# Fitting a two-helix minibinder to a spore coat protein U domain

A proline on a loop of the target, ringed by binder side chains in the starting model, was the landmark of this site. The target was a spore coat protein U domain-containing protein from Pusillimonas sp. ANT_WB101, and the binder was a 66-residue minibinder. All structures and outcomes here were computed by comparing predicted complexes, and none was measured.

Target sequence: MSNSNCLMQSCSFCSVSTIMNHMKNLKINAICAATVITLTASTAAWSQAVNPATATFNVNITLAKSCTVVAGPDIALGTQYQGNADVTGNSAFTVTCTKLTPYTIAMTPSNLDTTGAGEMAGTSSPDLVNYNLYQAVASTPWGNSVGTNTVAATGDGSAQTHTVYATVLATEYINEPDTYSDLVTISVAY

Starting binder: DERIRQRIKLLELYHEKLSKRLNMLREKYYQSTSEEERARIFSKIVETRNKMDETAIEIVTLKNLL

This is the structural model for those sequences.
Amino acid sequence: MSNSNCLMQSCSFCSVSTIMNHMKNLKINAICAATVITLTASTAAWSQAVNPATATFNVNITLAKSCTVVAGPDIALGTQYQGNADVTGNSAFTVTCTKLTPYTIAMTPSNLDTTGAGEMAGTSSPDLVNYNLYQAVASTPWGNSVGTNTVAATGDGSAQTHTVYATVLATEYINEPDTYSDLVTISVAY
Amino acid sequence: DERIRQRIKLLELYHEKLSKRLNMLREKYYQSTSEEERARIFSKIVETRNKMDETAIEIVTLKNLL
Repeated sequence: MSNSNCLMQSCSFCSVSTIMNHMKNLKINAICAATVITLTASTAAWSQAVNPATATFNVNITLAKSCTVVAGPDIALGTQYQGNADVTGNSAFTVTCTKLTPYTIAMTPSNLDTTGAGEMAGTSSPDLVNYNLYQAVASTPWGNSVGTNTVAATGDGSAQTHTVYATVLATEYINEPDTYSDLVTISVAY
Repeated sequence: DERIRQRIKLLELYHEKLSKRLNMLREKYYQSTSEEERARIFSKIVETRNKMDETAIEIVTLKNLL
């Protein structure tokens, strides 16, 4: 009882003949019932050799997101004297990111301040000169808090120029006469 | 990675310790009455600054890996 019935999965053969007999006036006709013999011709499927024979393979590559940064020149604020106005300098640097790669640029002074408020150290004395990093002249701070004080951009495969500004307030000019410097780290997150 | 985050935390604590040391050395420098003592203190100030700068760079570098 019950063979494996793979052949019983529905071929939709709808051959139900319902014929109403309306024949009344056929006097002469010997009707030969034509037996319709349904020939299920078994056709052998041929696999033909193709000339030339062909095969395929893929060449695959994966390109990763990538950004590089090239620092610009040092910001030189020059020599300042008490009585001078606040001083601002700038430097242009470049970021190169793969196409359509969103990135953010953060600035970190050596004191690890998060708002771009750094301290320049005296070369021959222990005194400090405070400075601030900005995205534009004496305006939006440039720090390292994503969503607050970083710069966002999107790569286009070419070098994109960004300018950082540093300002020292004239209130700092009373500090010990010296040459002052600080190291700023540029971070590009992508 | 938890190892990187733990390393960052240790380095941040070290940087803060160096900052406090630097403030103490600066205070001693200006309280000194001897040029020779000031020179010795300033040598320690420079050493402490160099360590702070190296530590700051390492912290930023590690944060970029996260």

The proline was the target's P126, surrounded by R26, Y29 and Y30 from binder helix 1 and F42, I45 and R49 from helix 2. Farther along, the binder's H15, D53 and A56 met the target loop spanning S110 to L112, while I57, V60 and N64 lay against the target's L183, T108, T185 and S187. Each mutant was built from the current lead, the best design so far, and compared with it. All mutations were in the binder.

## 1. I45V

With I45V, predicted affinity for the target was maintained. Valine is one carbon shorter than isoleucine, but it still rested on the target's P126, so the extra carbon appeared dispensable. The starting design remained the current lead.

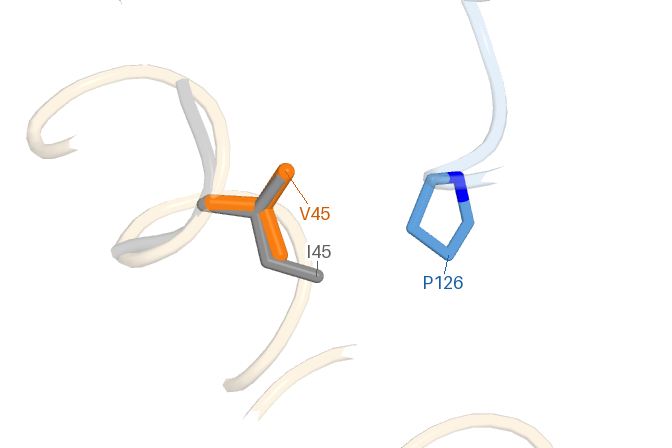
I45V beside the target's P126, with the old side chain in gray, the new one in orange and target residues in blue. Here and below, any dashes link polar atoms that lie close in one sampled model; the text follows the consensus of the predictions, so the two can differ.

## 2. I45M/A56L

Introduced together, I45M/A56L severely compromised predicted affinity. I45 had touched the target's P126, and A56 had sat against S110 and L112, but the mutant could not be placed reliably on the target. Leucine may have been too bulky for the alanine's space, or flexible methionine a poor support for the proline. The two effects could not be separated, and the pair was dropped.

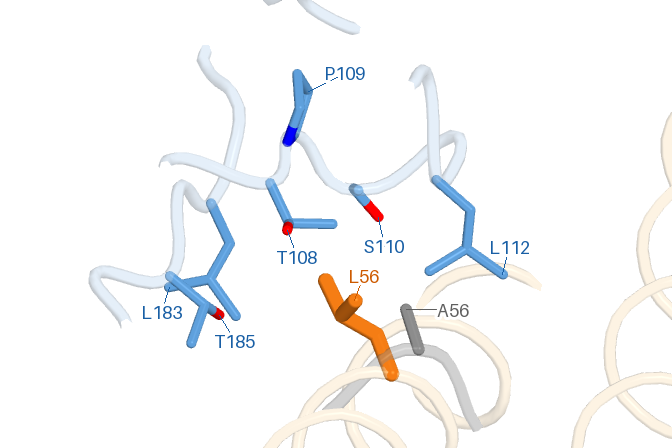
A56L with the target's T108, P109, S110, L112, L183 and T185.

## 3. H15Q/Y29D

H15Q/Y29D left predicted binding about as it was. H15 had hydrogen-bonded to the backbone of the target's S110 and leaned on N111 and L112, while Y29 had lain against P126. Neither replacement held a consistent contact, and the binder sat differently on the target. The tie therefore said little about whether the original pose could spare those residues. The current lead stood.

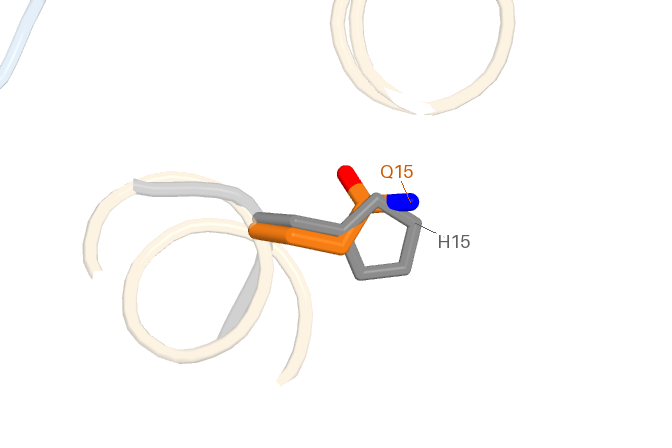
H15Q, with the old binder superimposed on the new pose and no target residue near enough to draw.

## 4. F42M

For F42M, the affinity prediction came back essentially flat. The phenylalanine ring had covered the target loop from T123 to P126, whereas methionine reached only S124 and S125. A flexible hydrophobic side chain apparently sufficed here, but it offered no advantage, and F42 was kept.

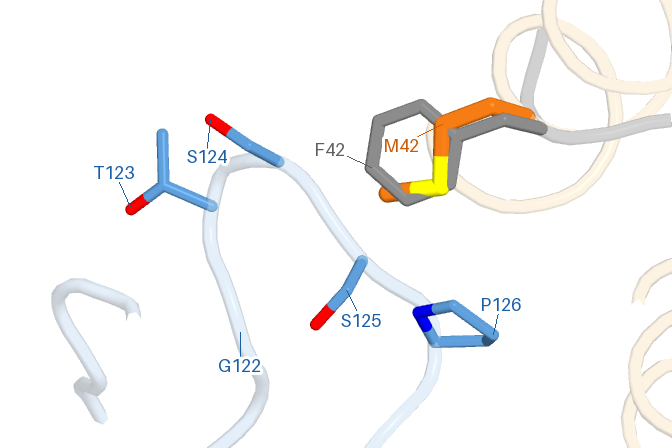
F42M against the target's G122, T123, S124, S125 and P126.

## 5. I45V/N50R

Following I45V/N50R, the complex was predicted to be more stable. V45 kept its contact with the target's P126, and position 50 had no lasting target contact as either asparagine or arginine. The visible change was in the neighboring binder residue R49, which left the target's A121, G122 and S125 to form a hydrogen bond with the backbone of E119 and a salt bridge with D182. The binder's D53 also came close to D182, a pairing of like charges.

Because I45V alone had been neutral, the gain probably depended on N50R, perhaps acting indirectly through R49. Both mutations entered the current lead.

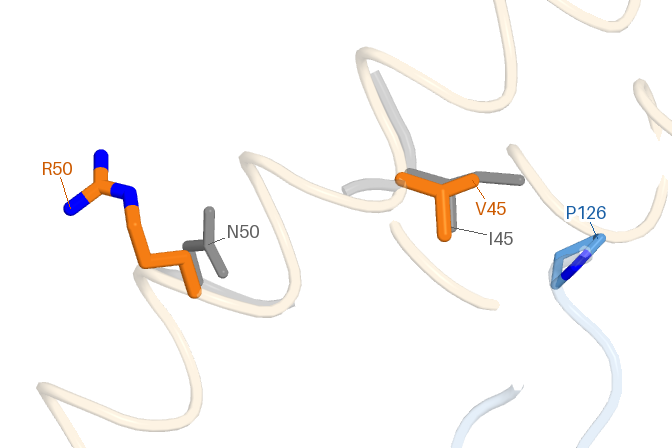
I45V/N50R, with the target's P126 drawn.

## 6. H15V/V60T

With H15V/V60T, predicted affinity worsened sharply, and no dependable binding arrangement emerged. A valine side chain cannot make the hydrogen bond that H15 had made to the target's S110 backbone. Threonine resembles valine in shape, but puts a hydroxyl in place of a methyl at a position that had fitted against the target's T108 and T185. Either change could have been responsible, and neither was kept.

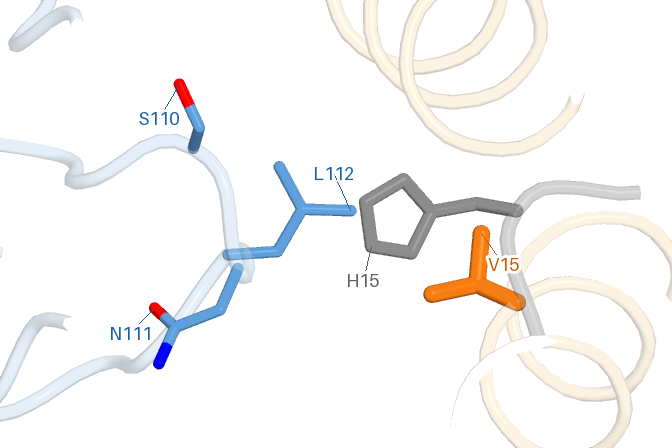
H15V near the target's S110, N111 and L112.

## 7. H15A/Y29F

Introducing H15A/Y29F gave a lower predicted affinity. Alanine only grazed the target's L112, giving up the histidine's hydrogen bond to S110 and its contact with N111. F29 lay on P126 as tyrosine had, and the binder's D53 was no longer close to the target's D182. The lost histidine contacts were the likelier cause, although the pair did not prove it. The current lead was retained.

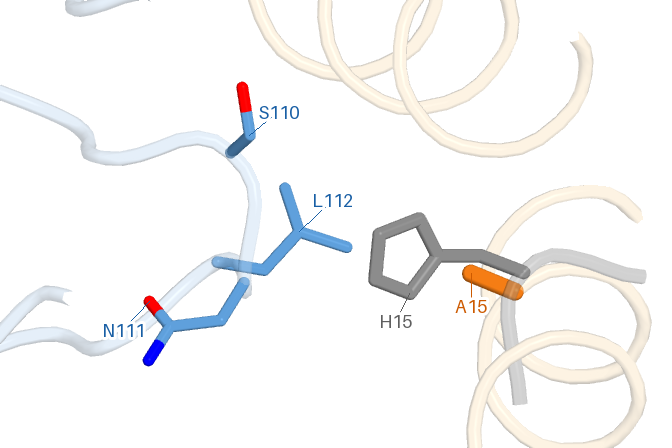
H15A with the target's S110, N111 and L112.

## 8. F42Y/A56G

F42Y/A56G greatly weakened predicted binding. The mutant had no trustworthy pose, so only the chemistry offered clues. Tyrosine added a hydroxyl to the ring that had covered the target's T123 to P126. Glycine removed the methyl that had met S110 and L112, and it also tends to destabilize helices. The pair was discarded.

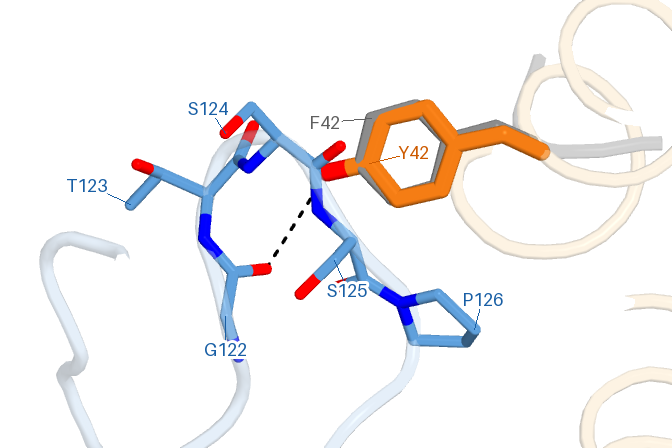
F42Y beside the target loop from G122 to P126.

## 9. F42N/I59F

For F42N/I59F, the affinity prediction pointed steeply down. N42 hydrogen-bonded to the backbone of the target's S124 but lost the ring's broad contact with the loop. F59 pressed against L112, which isoleucine had only brushed. Elsewhere, the binder's R49 regained contact with the target's A121, and Y30 stopped resting on P126.

Since methionine had been tolerated at 42, a small polar residue may have left too little hydrophobic cover, though F59 could also have contributed. Neither mutation was carried forward.

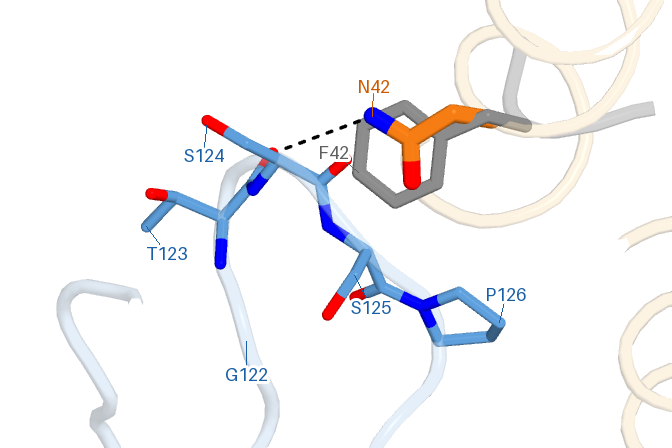
F42N with the target's G122, T123, S124, S125 and P126.

## 10. N64L

Following N64L, the modelled complex was more stable. Asparagine, near the end of helix 2, had hydrogen-bonded to the target's S187. Leucine instead lay across S187 and A189, which sit side by side on one face of a strand. A hydrogen bond at the edge of an interface competes with water, so covering these small side chains was plausibly worth more. N64L joined the current lead.

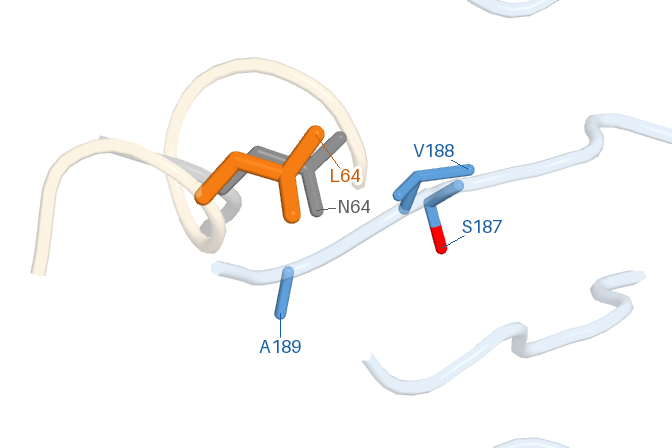
N64L over the target's S187, V188 and A189.

## 11. I57V

With I57V, predicted affinity improved. Isoleucine had rested on the target's L183, whereas valine made only glancing contact with L183 and T185. The contacts did not explain the gain, although a shorter side chain might have let the helix settle more comfortably. This mutant became the current lead.

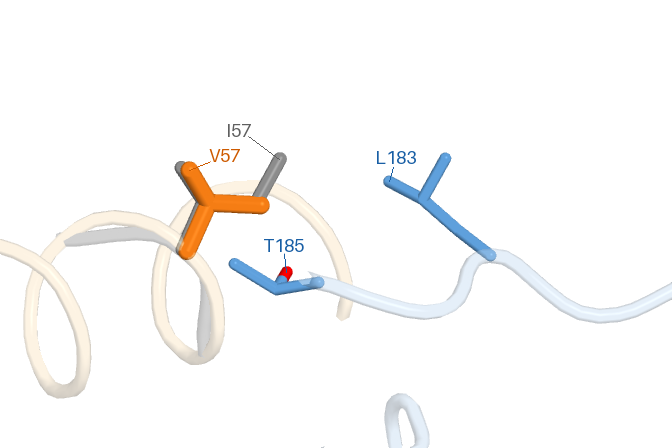
I57V next to the target's L183 and T185.

## 12. L22F/A56V

Introduced into the binder, L22F/A56V raised predicted affinity. L22, on helix 1, had made no consistent target contact, but phenylalanine reached the target's L128. V56 kept the alanine's contacts with S110 and L112 and added T108. The binder's I59 also settled onto L112, while Y30 gained a hydrogen bond to the target's D127 backbone and lost its packing against E176.

Both larger hydrophobic side chains seemed to fill available space, but their shares of the gain were unknown. Both were carried forward.

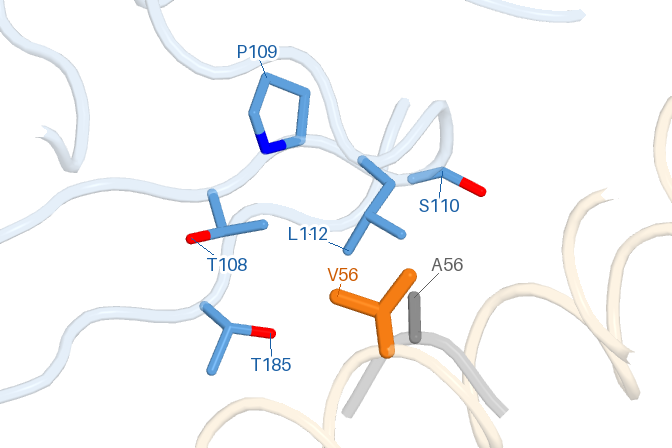
A56V among the target's T108, P109, S110, L112 and T185.

## 13. H15M

H15M markedly weakened predicted binding. Methionine still touched the target's L112, but lost the hydrogen bond to the S110 backbone and the contact with N111. The binder's V56 also lost contact with T108. As a lone mutation, this suggested that hydrophobic contact could not replace the histidine's polar anchor in this pose, in keeping with the valine and alanine mutants. H15 stayed.

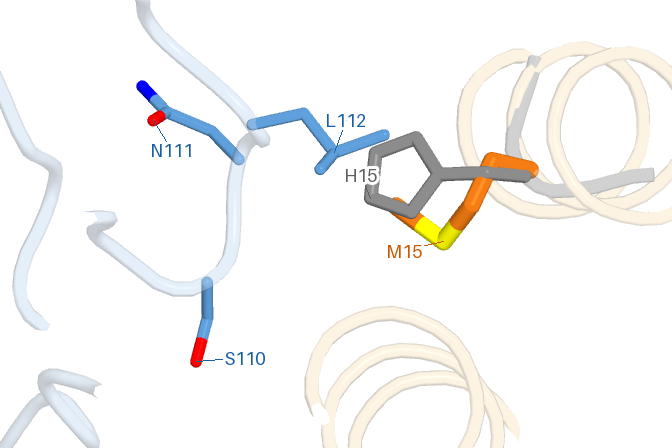
H15M facing the target's S110, N111 and L112.

## 14. F22Y

For F22Y, the affinity prediction stayed about level. Both rings lay against the target's L128, and the added hydroxyl found no new partner on the target. The shared aromatic ring appeared to supply the contact, and the current lead kept F22.

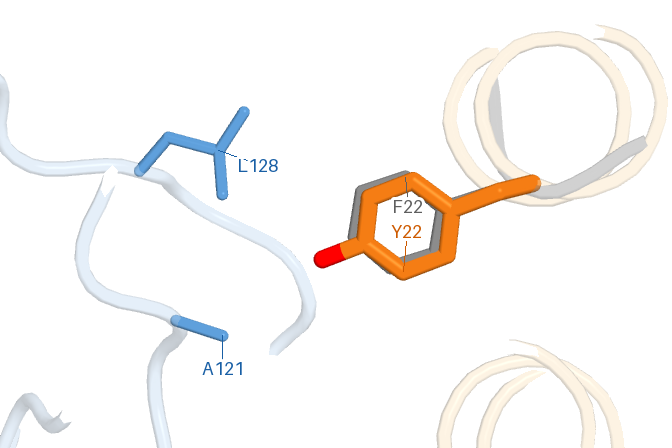
F22Y with the target's A121 and L128.

## 15. V60L

Following V60L, the complex was predicted to be far less stable. Leucine touched the target's T108 and T185, just as valine had, but the binder residues around it suffered: V56 lost T108, I59 lost L112, and L64 lost S187. The longer side chain probably propped helix 2 away from the target, so that keeping its own contacts came at its neighbors' expense. V60 was retained.

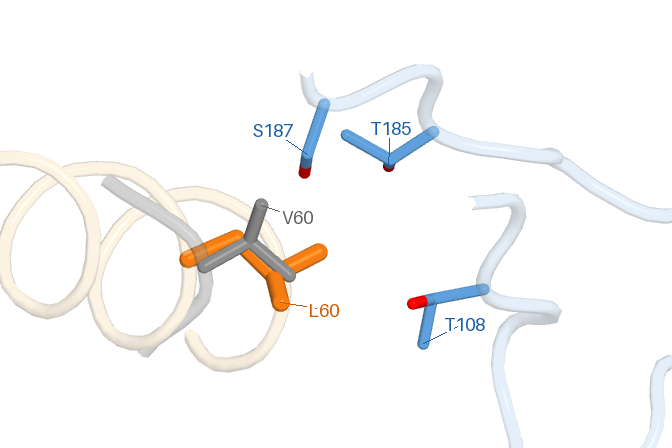
V60L against the target's T108, T185 and S187.

## 16. R26L

With R26L, predicted affinity fell steeply. Arginine had hydrogen-bonded to the backbone of the target's P126 while lying against P126 and L128. Leucine kept no stable contact, and the binder adopted another pose. Arginine's long stem and hydrogen-bonding tip seemed to help register helix 1 on this loop, and the mutation was rejected.

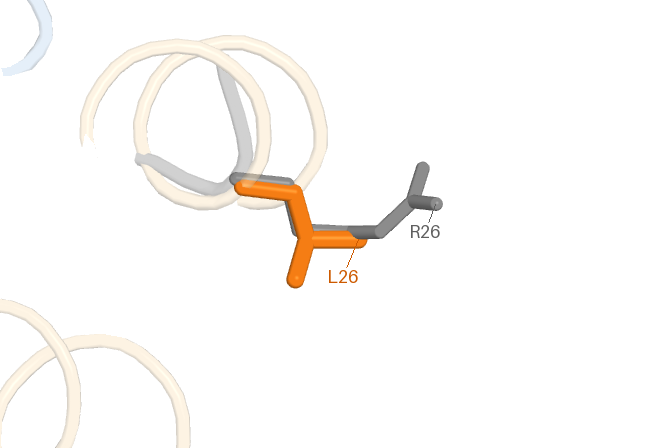
R26L, with the old binder overlaid on the new pose and no target residue close enough to show.

## 17. R49S/D53Y

Introduced together, R49S/D53Y badly compromised predicted affinity. R49 had bound the target's E119 backbone and paired with D182. D53 had hydrogen-bonded to S110 and touched L183, despite sitting near the like-charged D182. Neither new residue held a target contact, and the pose changed. Serine was probably too short to replace arginine, and tyrosine may have been too large for the aspartate's place, but neither was tested alone. The current lead stood.

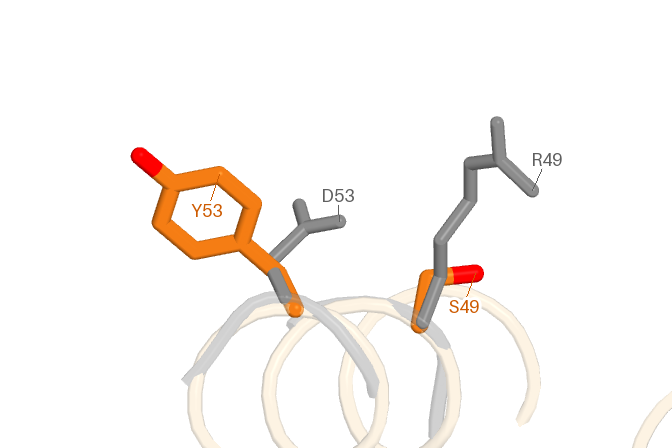
R49S/D53Y, with the old binder superimposed on the new pose and no target residue within drawing range.

## The final design

The best design overall was mutant 12, which carried L22F/I45V/N50R/A56V/I57V/N64L. It was predicted to bind far better than the starting design, and its interface was modelled with confidence.

Final binder: DERIRQRIKLLELYHEKLSKRFNMLREKYYQSTSEEERARIFSKVVETRRKMDETVVEIVTLKLLL

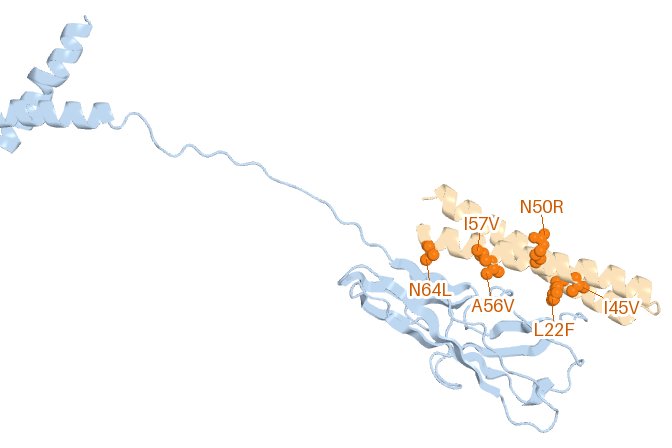
The whole final complex, with the target in pale blue, the binder in pale orange and the side chains that differ from the start as orange spheres.

## What this target wanted from a binder

Around the target's P126 and L128, the predictions favored hydrophobic cover secured by backbone hydrogen bonds. The binder's R26 provided both, accompanied by Y29 and Y30. Phenylalanine or methionine served at 42, isoleucine or valine at 45, and either phenylalanine or tyrosine at 22.

Across the middle of the site, they favored keeping the binder's polar residues: H15 and D53 for the target's S110, and R49 for E119 and D182. Arginine at 50 accompanied that arrangement without a steady contact of its own.

Toward the end of helix 2, they favored compact hydrophobic side chains, with valine at 56, 57 and 60 facing the target's T108, L112, L183 and T185, and then leucine at 64 over S187 and A189.

The clearest things to avoid, according to the predictions, were methionine in place of H15 and leucine in place of R26 or V60. Leucine or glycine at 56, methionine at 45, tyrosine or asparagine at 42, phenylalanine at 59, threonine at 60 and replacement of R49 and D53 also warranted caution, though each was seen only within a double mutant.